# Nanobody swaps against a HicA family toxin

A histidine on a β-strand is the landmark of this site, which spans strands, loops and a helix of a type II toxin-antitoxin system HicA family toxin from an Anaerolineales bacterium. All structures and effects on binding described here were computed, and none was tested experimentally.

Target sequence: MTQQEKLRRRLEQTPKTIRFEDIDRLLKAHGFQVRQPRSGSSHHFYKRGRIAVSVPRRRPYVLPIYVKLVLEAIDRAEKEANDD

Starting nanobody (VHH): QVQLVESGGGLVQAGGSLRLSCAASGFTVSINVMAWYRQAPGKEREWVAAINVSDGDTRYADSVKGRFTISRDNAKNTVYLQMNSLKPEDTAVYYCNVDALINADYAYEYWGQGTQVTVSA

The predicted pose of the binder on its target:
């Protein structure tokens, strides 16, 4: 199992213990480009094609609702690439 | 221009109920996530509940699960927190938080001013 696949599985199985750095690594591995947060924002914006997701940096862990949004964004982006 | 206004706080006895509202105005772009946080005196601010605006999915902190319900009214751009079976430990200032996509290139996080909830024993 690749490091990417192991990381994705952690997001699926233990969403309450996912660090922002893991989210960032997984999104970048799936071809998302990050844009710097604007002044005063904790949110990092990730985009691949038409698919976008915004993720706030939180310590020690990202909120589970955003972990779900990230997984959905990755799935949509991979599906779009395969269907084209 | 962007405003979040919380209301519905107050003093209530343990076991009672309150309903908080957060009215969002001035948004010309899509709201992504609406959430409630709370901060008790001497404690760090903690997340309470969140709702995904697009599909209605809801998530709750373990300490409030089964007692609190987050919901929204798209027609008014308003999110609610129904708080039942209140405990003294729920005493805090409750803050509304909105994650909005301003355009295709960035997102912003917005906070309300807070509303006090006090639960007496």
């Amino acid at each position: 199992m690749t490091q990417q696949e192991k990381l994705r599985r952690r997001l699926e199985q233990t969403p309450k213990t996912i660090r922002f750095e893991d989210i960032d690594r997984l999104l970048k591995a799936h071809g998302f480009q990050v844009r710097q947060p604007r002044s005063g924002s904790s949110h990092h914006f990730y985009k691949r094609g038409r698919i976008a997701v915004s993720v706030p940096r939180r310590r020690p862990y990202v909120l589970p609702i955003y972990v779900k949004l990230v997984l959905e964004a990755i799935d949509r982006a991979e599906k779009e690439a395969n269907d084209d | 221009q962007v405003q979040l206004v919380e209301s519905g706080g107050g003093l209530v006895q343990a076991g009672g109920s309150l309903r908080l509202s957060c009215a969002a105005s001035g948004f010309t772009v899509s709201i992504n996530v609406m959430a409630w946080y709370r901060q008790a005196p001497g404690k760090e601010r903690e997340w309470v509940a969140a709702i995904n605006v697009s599909d209605g999915d809801t998530r709750y902190a373990d300490s409030v699960k089964g007692r609190f319900t987050i919901s929204r009214d798209n027609a008014k751009n308003t999110v609610y927190l129904q708080m039942n079976s209140l405990k003294p430990e729920d005493t805090a200032v409750y803050y509304c938080n909105v994650d909005a996509l301003i355009n295709a290139d960035y997102a912003y996080e917005y906070w309300g001013q807070g509303t006090q909830v006090t639960v007496s024993a």

Residues are numbered sequentially along each chain, without an antibody numbering scheme. Every swap was in the binder and was made on the best design so far. The starting design had no reliable binding pose.

Trial 1. V33W in CDR1 and L101G in CDR3 replaced residues whose contacts could not yet be assigned. Per the model, the pair probably impaired recognition of the target. The pose remained uncertain, leaving no contacts to explain the result, and both swaps were dropped.

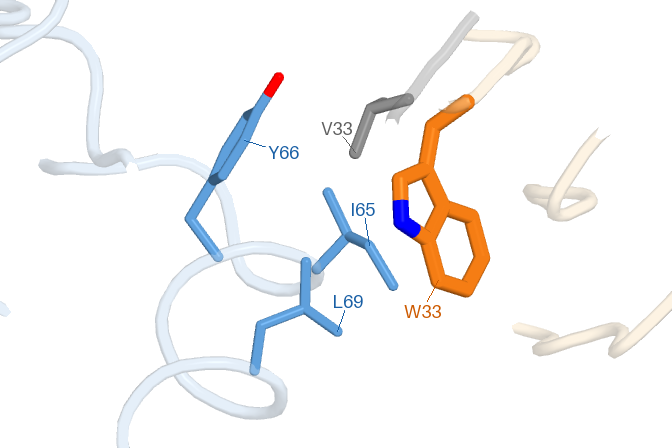
V33W near target Ile65, Tyr66 and Leu69, with the old side chain gray, the new one orange and target residues blue. In every panel, a dashed line is a polar contact in that particular model; the description keeps to bonds found in a majority of the models.

Trial 2. A104M and D105W enlarged adjacent CDR3 residues, neither with known partners. The predicted affinity trailed that of the starting design. Again no dependable pose emerged to suggest a reason, and neither swap was kept.

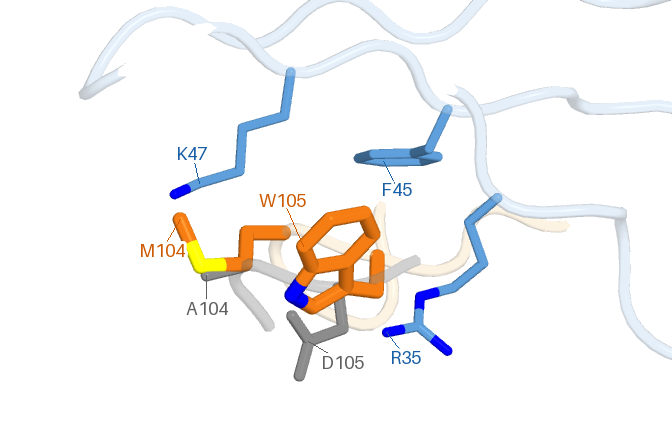
D105W and A104M with target Arg35, Phe45 and Lys47.

Trial 3. N52A shortened a CDR2 asparagine whose surroundings were still undefined. With it introduced, predicted affinity rose. A credible pose appeared, with binder Ala52 against Ile65 on the target's helix. A methyl group probably suited that hydrophobic neighbor better than an amide, which is costly to bury without hydrogen-bond partners. N52A was carried forward.

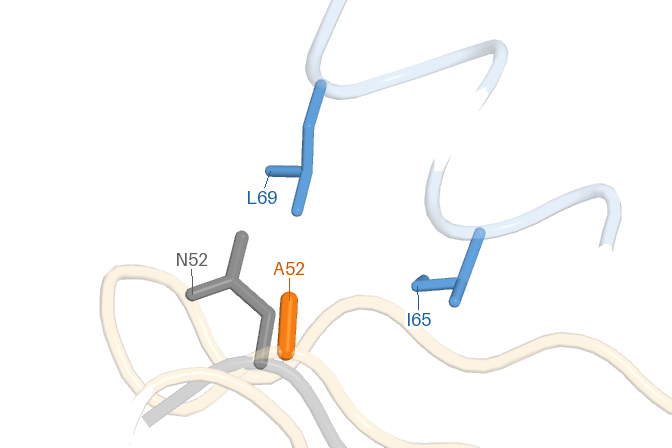
N52A with target Ile65 and Leu69.

Trial 4. N32Q, R59F and D99V came together. In CDR1, Asn32 had grazed target Tyr66 and Leu69; in CDR2, Arg59 had rested on target Pro64 and Ile65; in CDR3, Asp99 had packed and hydrogen-bonded with target His43 and Tyr66. The predicted effect on affinity was beneficial. Gln32 brushed target Val53, Ser54 and Leu69, Phe59 extended its packing to Lys68, and Val99 retained only packing on His43. Binder Ala107 left His43, but Glu109 hydrogen-bonded to it. Binder Ala52 also reached target Lys68, and the Ala104 backbone bonded to target Lys47. An uncharged ring plausibly suited the helix surface better than arginine, although no swap could be credited alone. All three were kept.

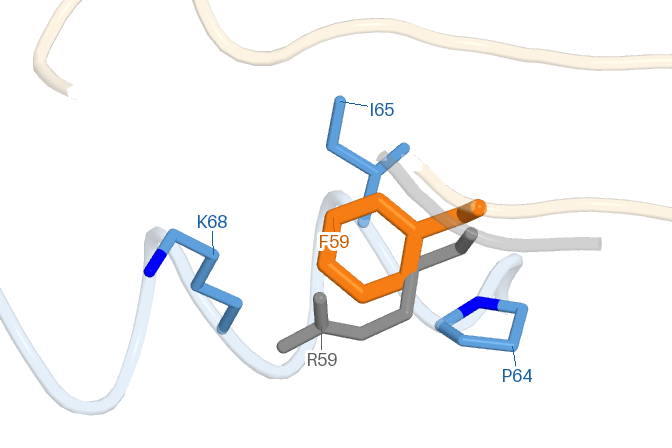
R59F with target Pro64, Ile65 and Lys68.

Trial 5. E109N removed the charge from a CDR3 residue that packed and hydrogen-bonded with target His43. Per the model, it probably left recognition intact. Asn109 made the same contacts, suggesting that a neutral polar group could do the job. Binder Asp105 gained a salt bridge to target Arg35, while the backbone bond to Lys47 disappeared. Glu109 stayed.

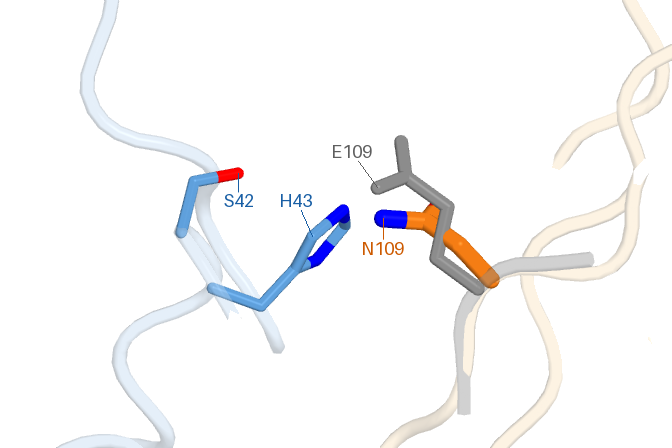
E109N with target Ser42 and His43.

Trial 6. F59W enlarged the ring lying on target Pro64, Ile65 and Lys68, and Y108R replaced a CDR3 tyrosine that packed and hydrogen-bonded with target Arg38. The predicted affinity fell far short of the best design so far. Trp59 reached target Pro15 but left Lys68, and Arg108 found no lasting partner, although Gln32 gained a bond to the target's Ser54 backbone. Repulsion from Arg38 or a poorly seated indole could have been responsible. Both swaps were discarded.

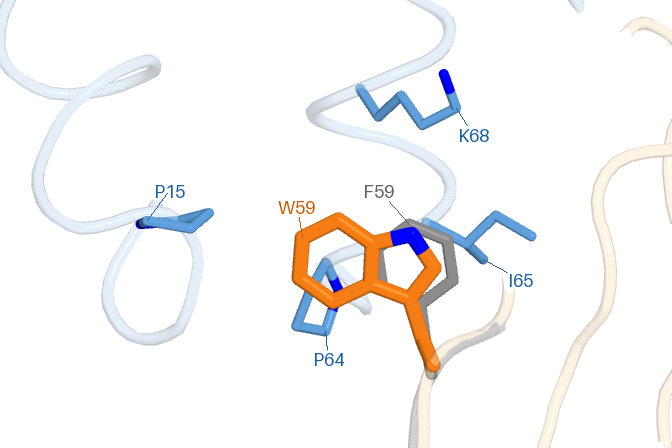
F59W with target Pro15, Pro64, Ile65 and Lys68.

Trial 7. Q32N and F59R restored starting residues, and A52S added a hydroxyl. Gln32 had lightly touched target Val53, Ser54 and Leu69, while binder Ala52 and Phe59 had both lain against Ile65 and Lys68. With these introduced, predicted affinity fell sharply. The pose became unreliable again. Asn32 and Arg59 had been compatible with a pose in trial 3, which cast suspicion on a polar side chain at 52, though position 99 also differed. None was kept.

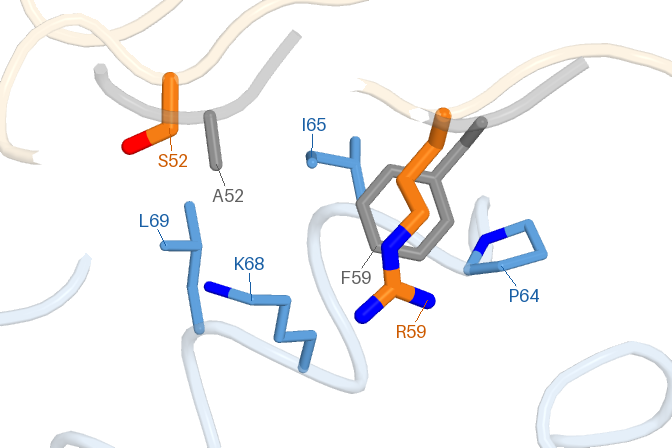
F59R and A52S with target Pro64, Ile65, Lys68 and Leu69.

Trial 8. A104L and Y108E altered CDR3, where Ala104 had offered only its backbone bond to target Lys47 and Tyr108 had engaged target Arg38. The expected effect on affinity was favorable. Leu104 kept the bond and packed on target Arg50, probably using the hydrocarbon part of that side chain. Glu108 only skimmed Arg38, though its charge was complementary, and Gln32 bonded to the target's Ser54 backbone. Both swaps were carried forward.

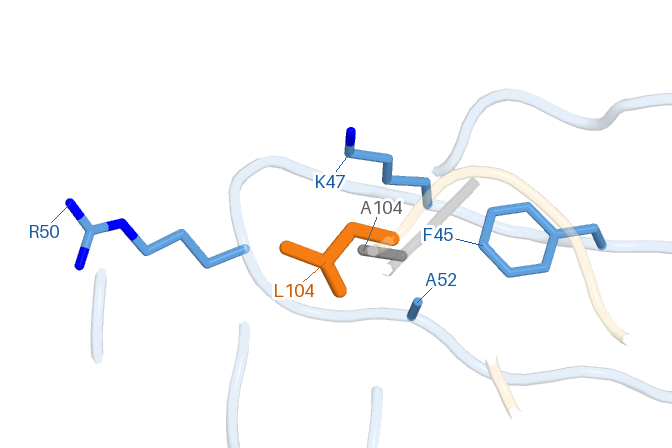
A104L with target Phe45, Lys47, Arg50 and Ala52.

Trial 9. S54T and D55Y changed the CDR2 tip. Binder Ser54 had hydrogen-bonded to target Glu72, and Asp55 had formed a salt bridge with target Lys68 while sitting near the like-charged Glu72. Per the model, the pair probably weakened recognition. Thr54 made no steady contact, and Tyr55 packed on Glu72. Binder Ala52 lost Lys68, and Asp57 now sat close to Glu72. The new packing apparently could not repay the lost polar bonds, and both swaps were dropped.

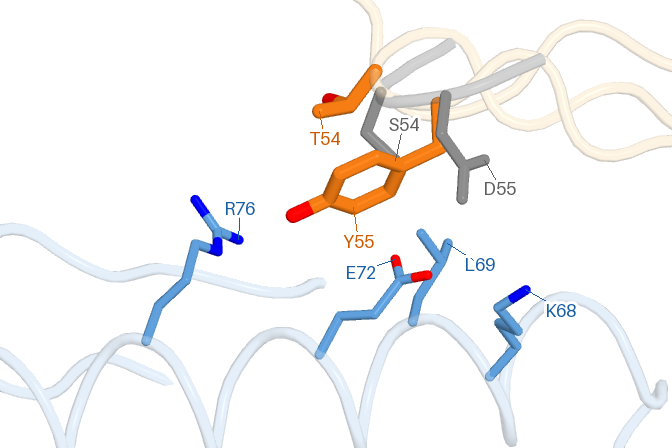
D55Y and S54T with target Lys68, Leu69, Glu72 and Arg76.

Trial 10. L104A, on its own, reverted the leucine that lay on target Arg50 and bonded through its backbone to Lys47. The predicted affinity was below that of the best design so far. The Lys47 bond survived, but the Arg50 packing vanished, as did Gln32's bond to target Ser54. This suggested that leucine's larger hydrophobic surface had contributed in trial 8. Leu104 stayed.

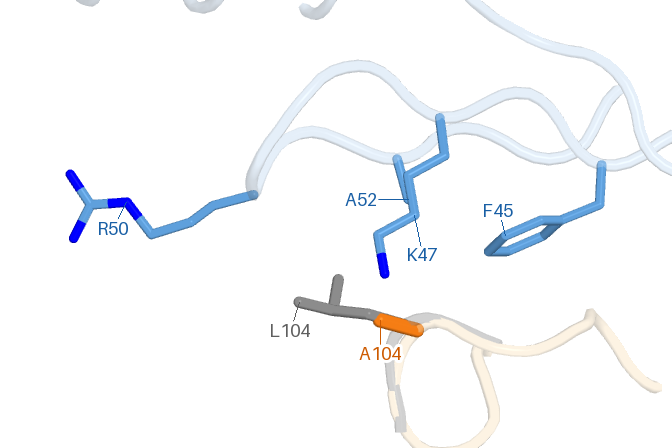
L104A with target Phe45, Lys47, Arg50 and Ala52.

Trial 11. A52V added bulk where the binder's alanine met target Ile65 and Lys68. With it introduced, modeled affinity fell. Val52 touched Ile65 and Leu69 instead, and binder Ser54 lost its bond to target Glu72. The branched side chain probably nudged CDR2 out of place, implying that this position needed to be small as well as nonpolar. Alanine was retained.

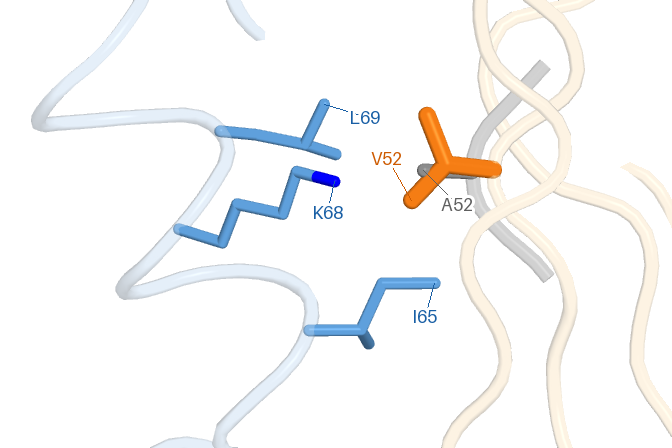
A52V with target Ile65, Lys68 and Leu69.

Trial 12. V29G in CDR1 and N103G in CDR3 removed side chains with no steady target contact. The predicted effect on affinity was beneficial. Gly29 remained free of the target, Gly103 grazed target Phe45, and Leu104 traded its backbone bond to Lys47 for packing against it. These small shifts did not clearly explain the gain, though glycine may have let the loops settle more easily. Both swaps were kept.

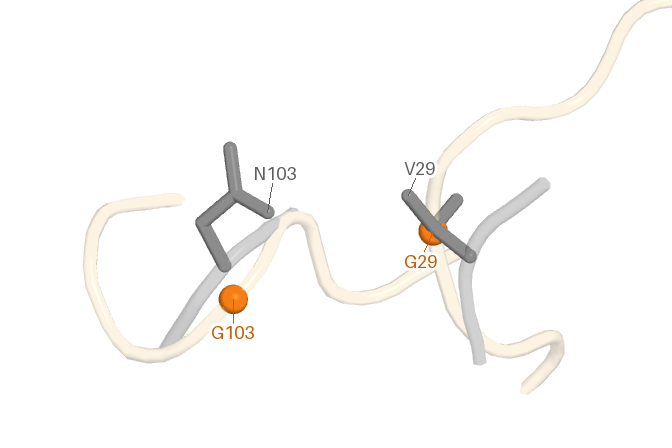
N103G and V29G, with no target residue near enough to draw.

Trial 13. S30K replaced a CDR1 serine with no lasting partner, and D57E lengthened a CDR2 acid that packed and formed a salt bridge with target Lys68. Per the model, recognition was probably unchanged. Lys30 found no partner either, and Glu57 reproduced the aspartate's contacts, so charge seemed to matter more than length. Neither swap was adopted.

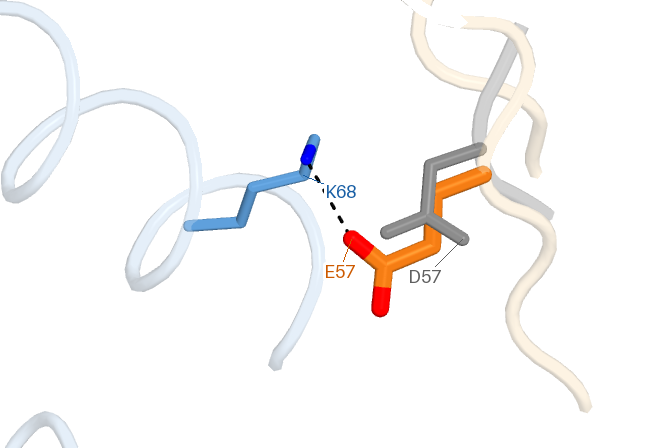
D57E with target Lys68.

Trial 14. A50I enlarged a CDR2 alanine resting on target Ile65, and D105W replaced a residue whose backbone bonded to target Arg35. The predicted affinity trailed the best design so far by a wide margin. Both contacts persisted, but binder Val33 lost Ile65, Ala52 lost Lys68 and Ser54 lost Glu72. Crowding by Ile50 would fit these losses along the target's helix, though Trp105 could have shared the blame. Both were dropped.

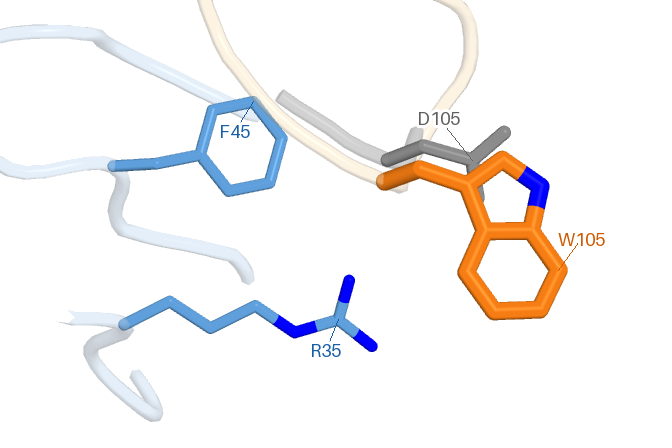
D105W with target Arg35 and Phe45.

Trial 15. I51K, L104A and E109Y were combined. Ile51 had brushed target Ile65, Leu104 had packed on target Lys47 and Arg50, and Glu109 had bonded to target His43. With them introduced, predicted affinity declined. Lys51 still brushed Ile65, and Ala104 touched Arg50 and regained the Lys47 backbone bond. Tyr109 spread across target His43, Ser54 and Pro56, bonding to the serine. Binder Ala107 gained target Phe45, but Gln32 lost Ser54 and Leu69, and Val99 lost His43. The tyrosine may have displaced its neighbors, and L104A had already been unfavorable alone. None was retained.

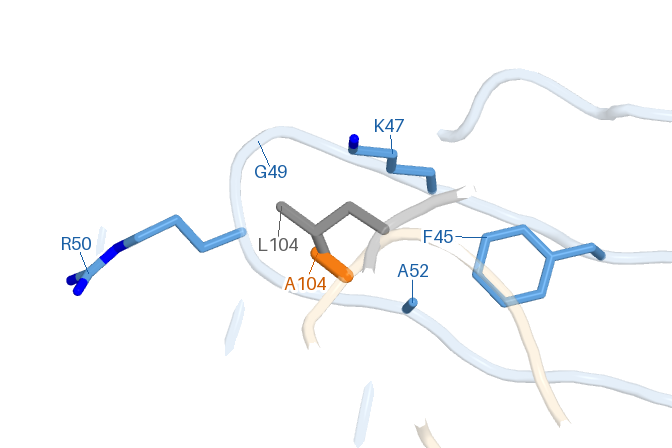
L104A with target Phe45, Lys47, Gly49, Arg50 and Ala52.

Trial 16. S30K, T58K and I102K placed a lysine in each CDR, all at positions without steady target contact. No appreciable effect on affinity was expected. The lysines stayed unengaged, probably leaving their charges in water, and binder Ala107 picked up packing on target Phe45. The swaps were not kept.

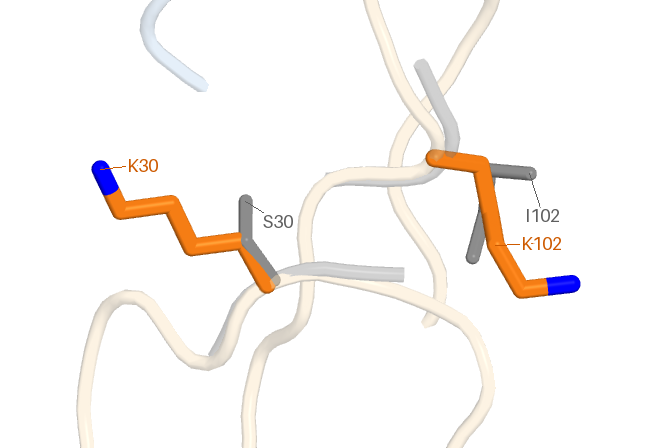
S30K and I102K, with no target residue within drawing range.

Trial 17. L101R, L104V and E109L changed CDR3 residues that had packed, respectively, on target Phe45 and Ala52, on Lys47 and Arg50, and on His43, the last with a hydrogen bond. Per the model, they probably impaired recognition severely. Arg101 gave up its packing, bonded to the target's Ala52 backbone and approached the like-charged Arg76. Val104 hardly reached Arg50, and Leu109 touched His43 without bonding. Binder Gln32 lost target Ser54 and Leu69, and binder Ser54 lost Glu72. Lost packing and charge repulsion probably compounded each other, and all three were rejected.

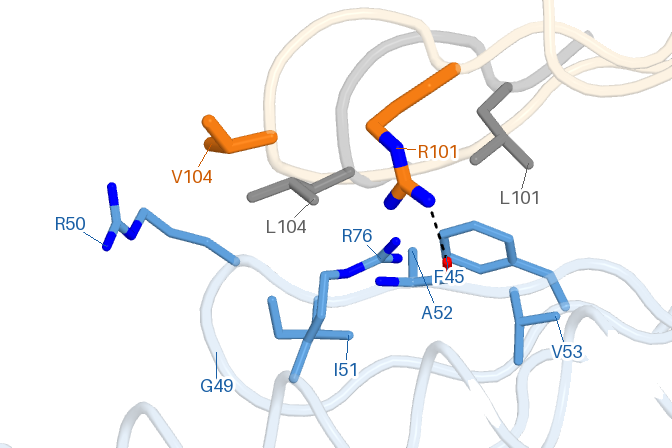
L101R and L104V with target Phe45, Gly49, Arg50, Ile51, Ala52, Val53 and Arg76.

Trial 18. D55Y and E109W put aromatic rings in place of the acids paired with target Lys68 and His43. The predicted affinity was lower than that of the best design so far. Trp109 kept the His43 contacts and added target Pro56, while Tyr55 lay on Glu72. The Asp55 salt bridge was gone, binder Ala52 and Asp57 stopped packing on Lys68, Ser54 lost Glu72, and Asp57 sat near that acid. The resemblance to trial 9 pointed toward D55Y, although it was never tried alone. Neither swap was kept.

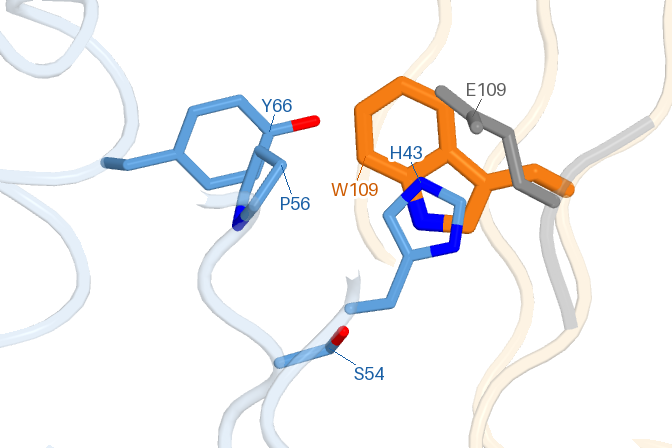
E109W with target His43, Ser54, Pro56 and Tyr66.

The overall best came from trial 12 and carried V29G, N32Q, N52A, R59F, D99V, N103G, A104L and Y108E. It had a confidently modeled interface and was predicted to bind far better than the start.

Final sequence: QVQLVESGGGLVQAGGSLRLSCAASGFTGSIQVMAWYRQAPGKEREWVAAIAVSDGDTFYADSVKGRFTISRDNAKNTVYLQMNSLKPEDTAVYYCNVVALIGLDYAEEYWGQGTQVTVSA

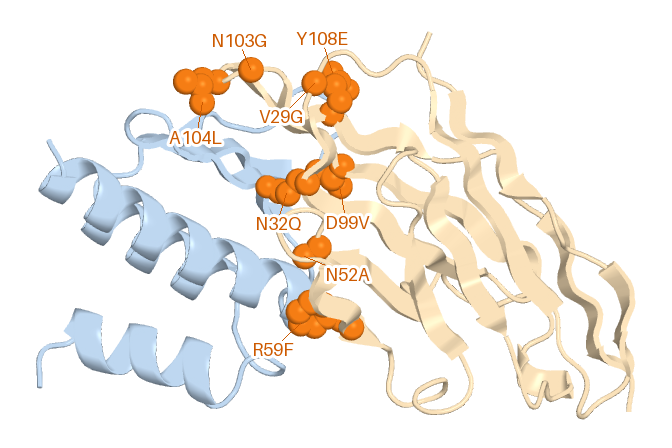
The final complex, with the target pale blue, the binder pale orange and side chains that differ from the start as orange spheres.

Against the target's helix, the predictions favored small nonpolar residues around Ile65: binder Val33, Ala50 and especially Ala52, flanked by Phe59. Acids at binder positions 55 and 57 paired with target Lys68, and binder Ser54 bonded to Glu72. Gln32 linked target Leu69 and the Ser54 backbone, while framework Trp47 and Asp62 met target Leu63 and Lys16.

Across the strands and loops, they favored hydrophobic CDR3 residues: Val99 on target His43, Leu101 on Phe45 and Ala52, and Leu104 on Lys47 and Arg50. Glutamate or asparagine at 109 served to hydrogen-bond with His43. Binder Tyr106 packed on target Arg38, Glu108 formed a salt bridge with it in the final model, and the Asp105 backbone bonded to Arg35. Glycine suited binder positions 29 and 103, and lysine was tolerated at 30, 58 and 102.

The predictions disfavored a larger or polar residue at binder position 52 and alanine at 104. On the weaker evidence of combined swaps, they also argued against extra bulk at 50 or 59, losing the acid at 55, and arginine at 101 or 108, near the target's own arginines.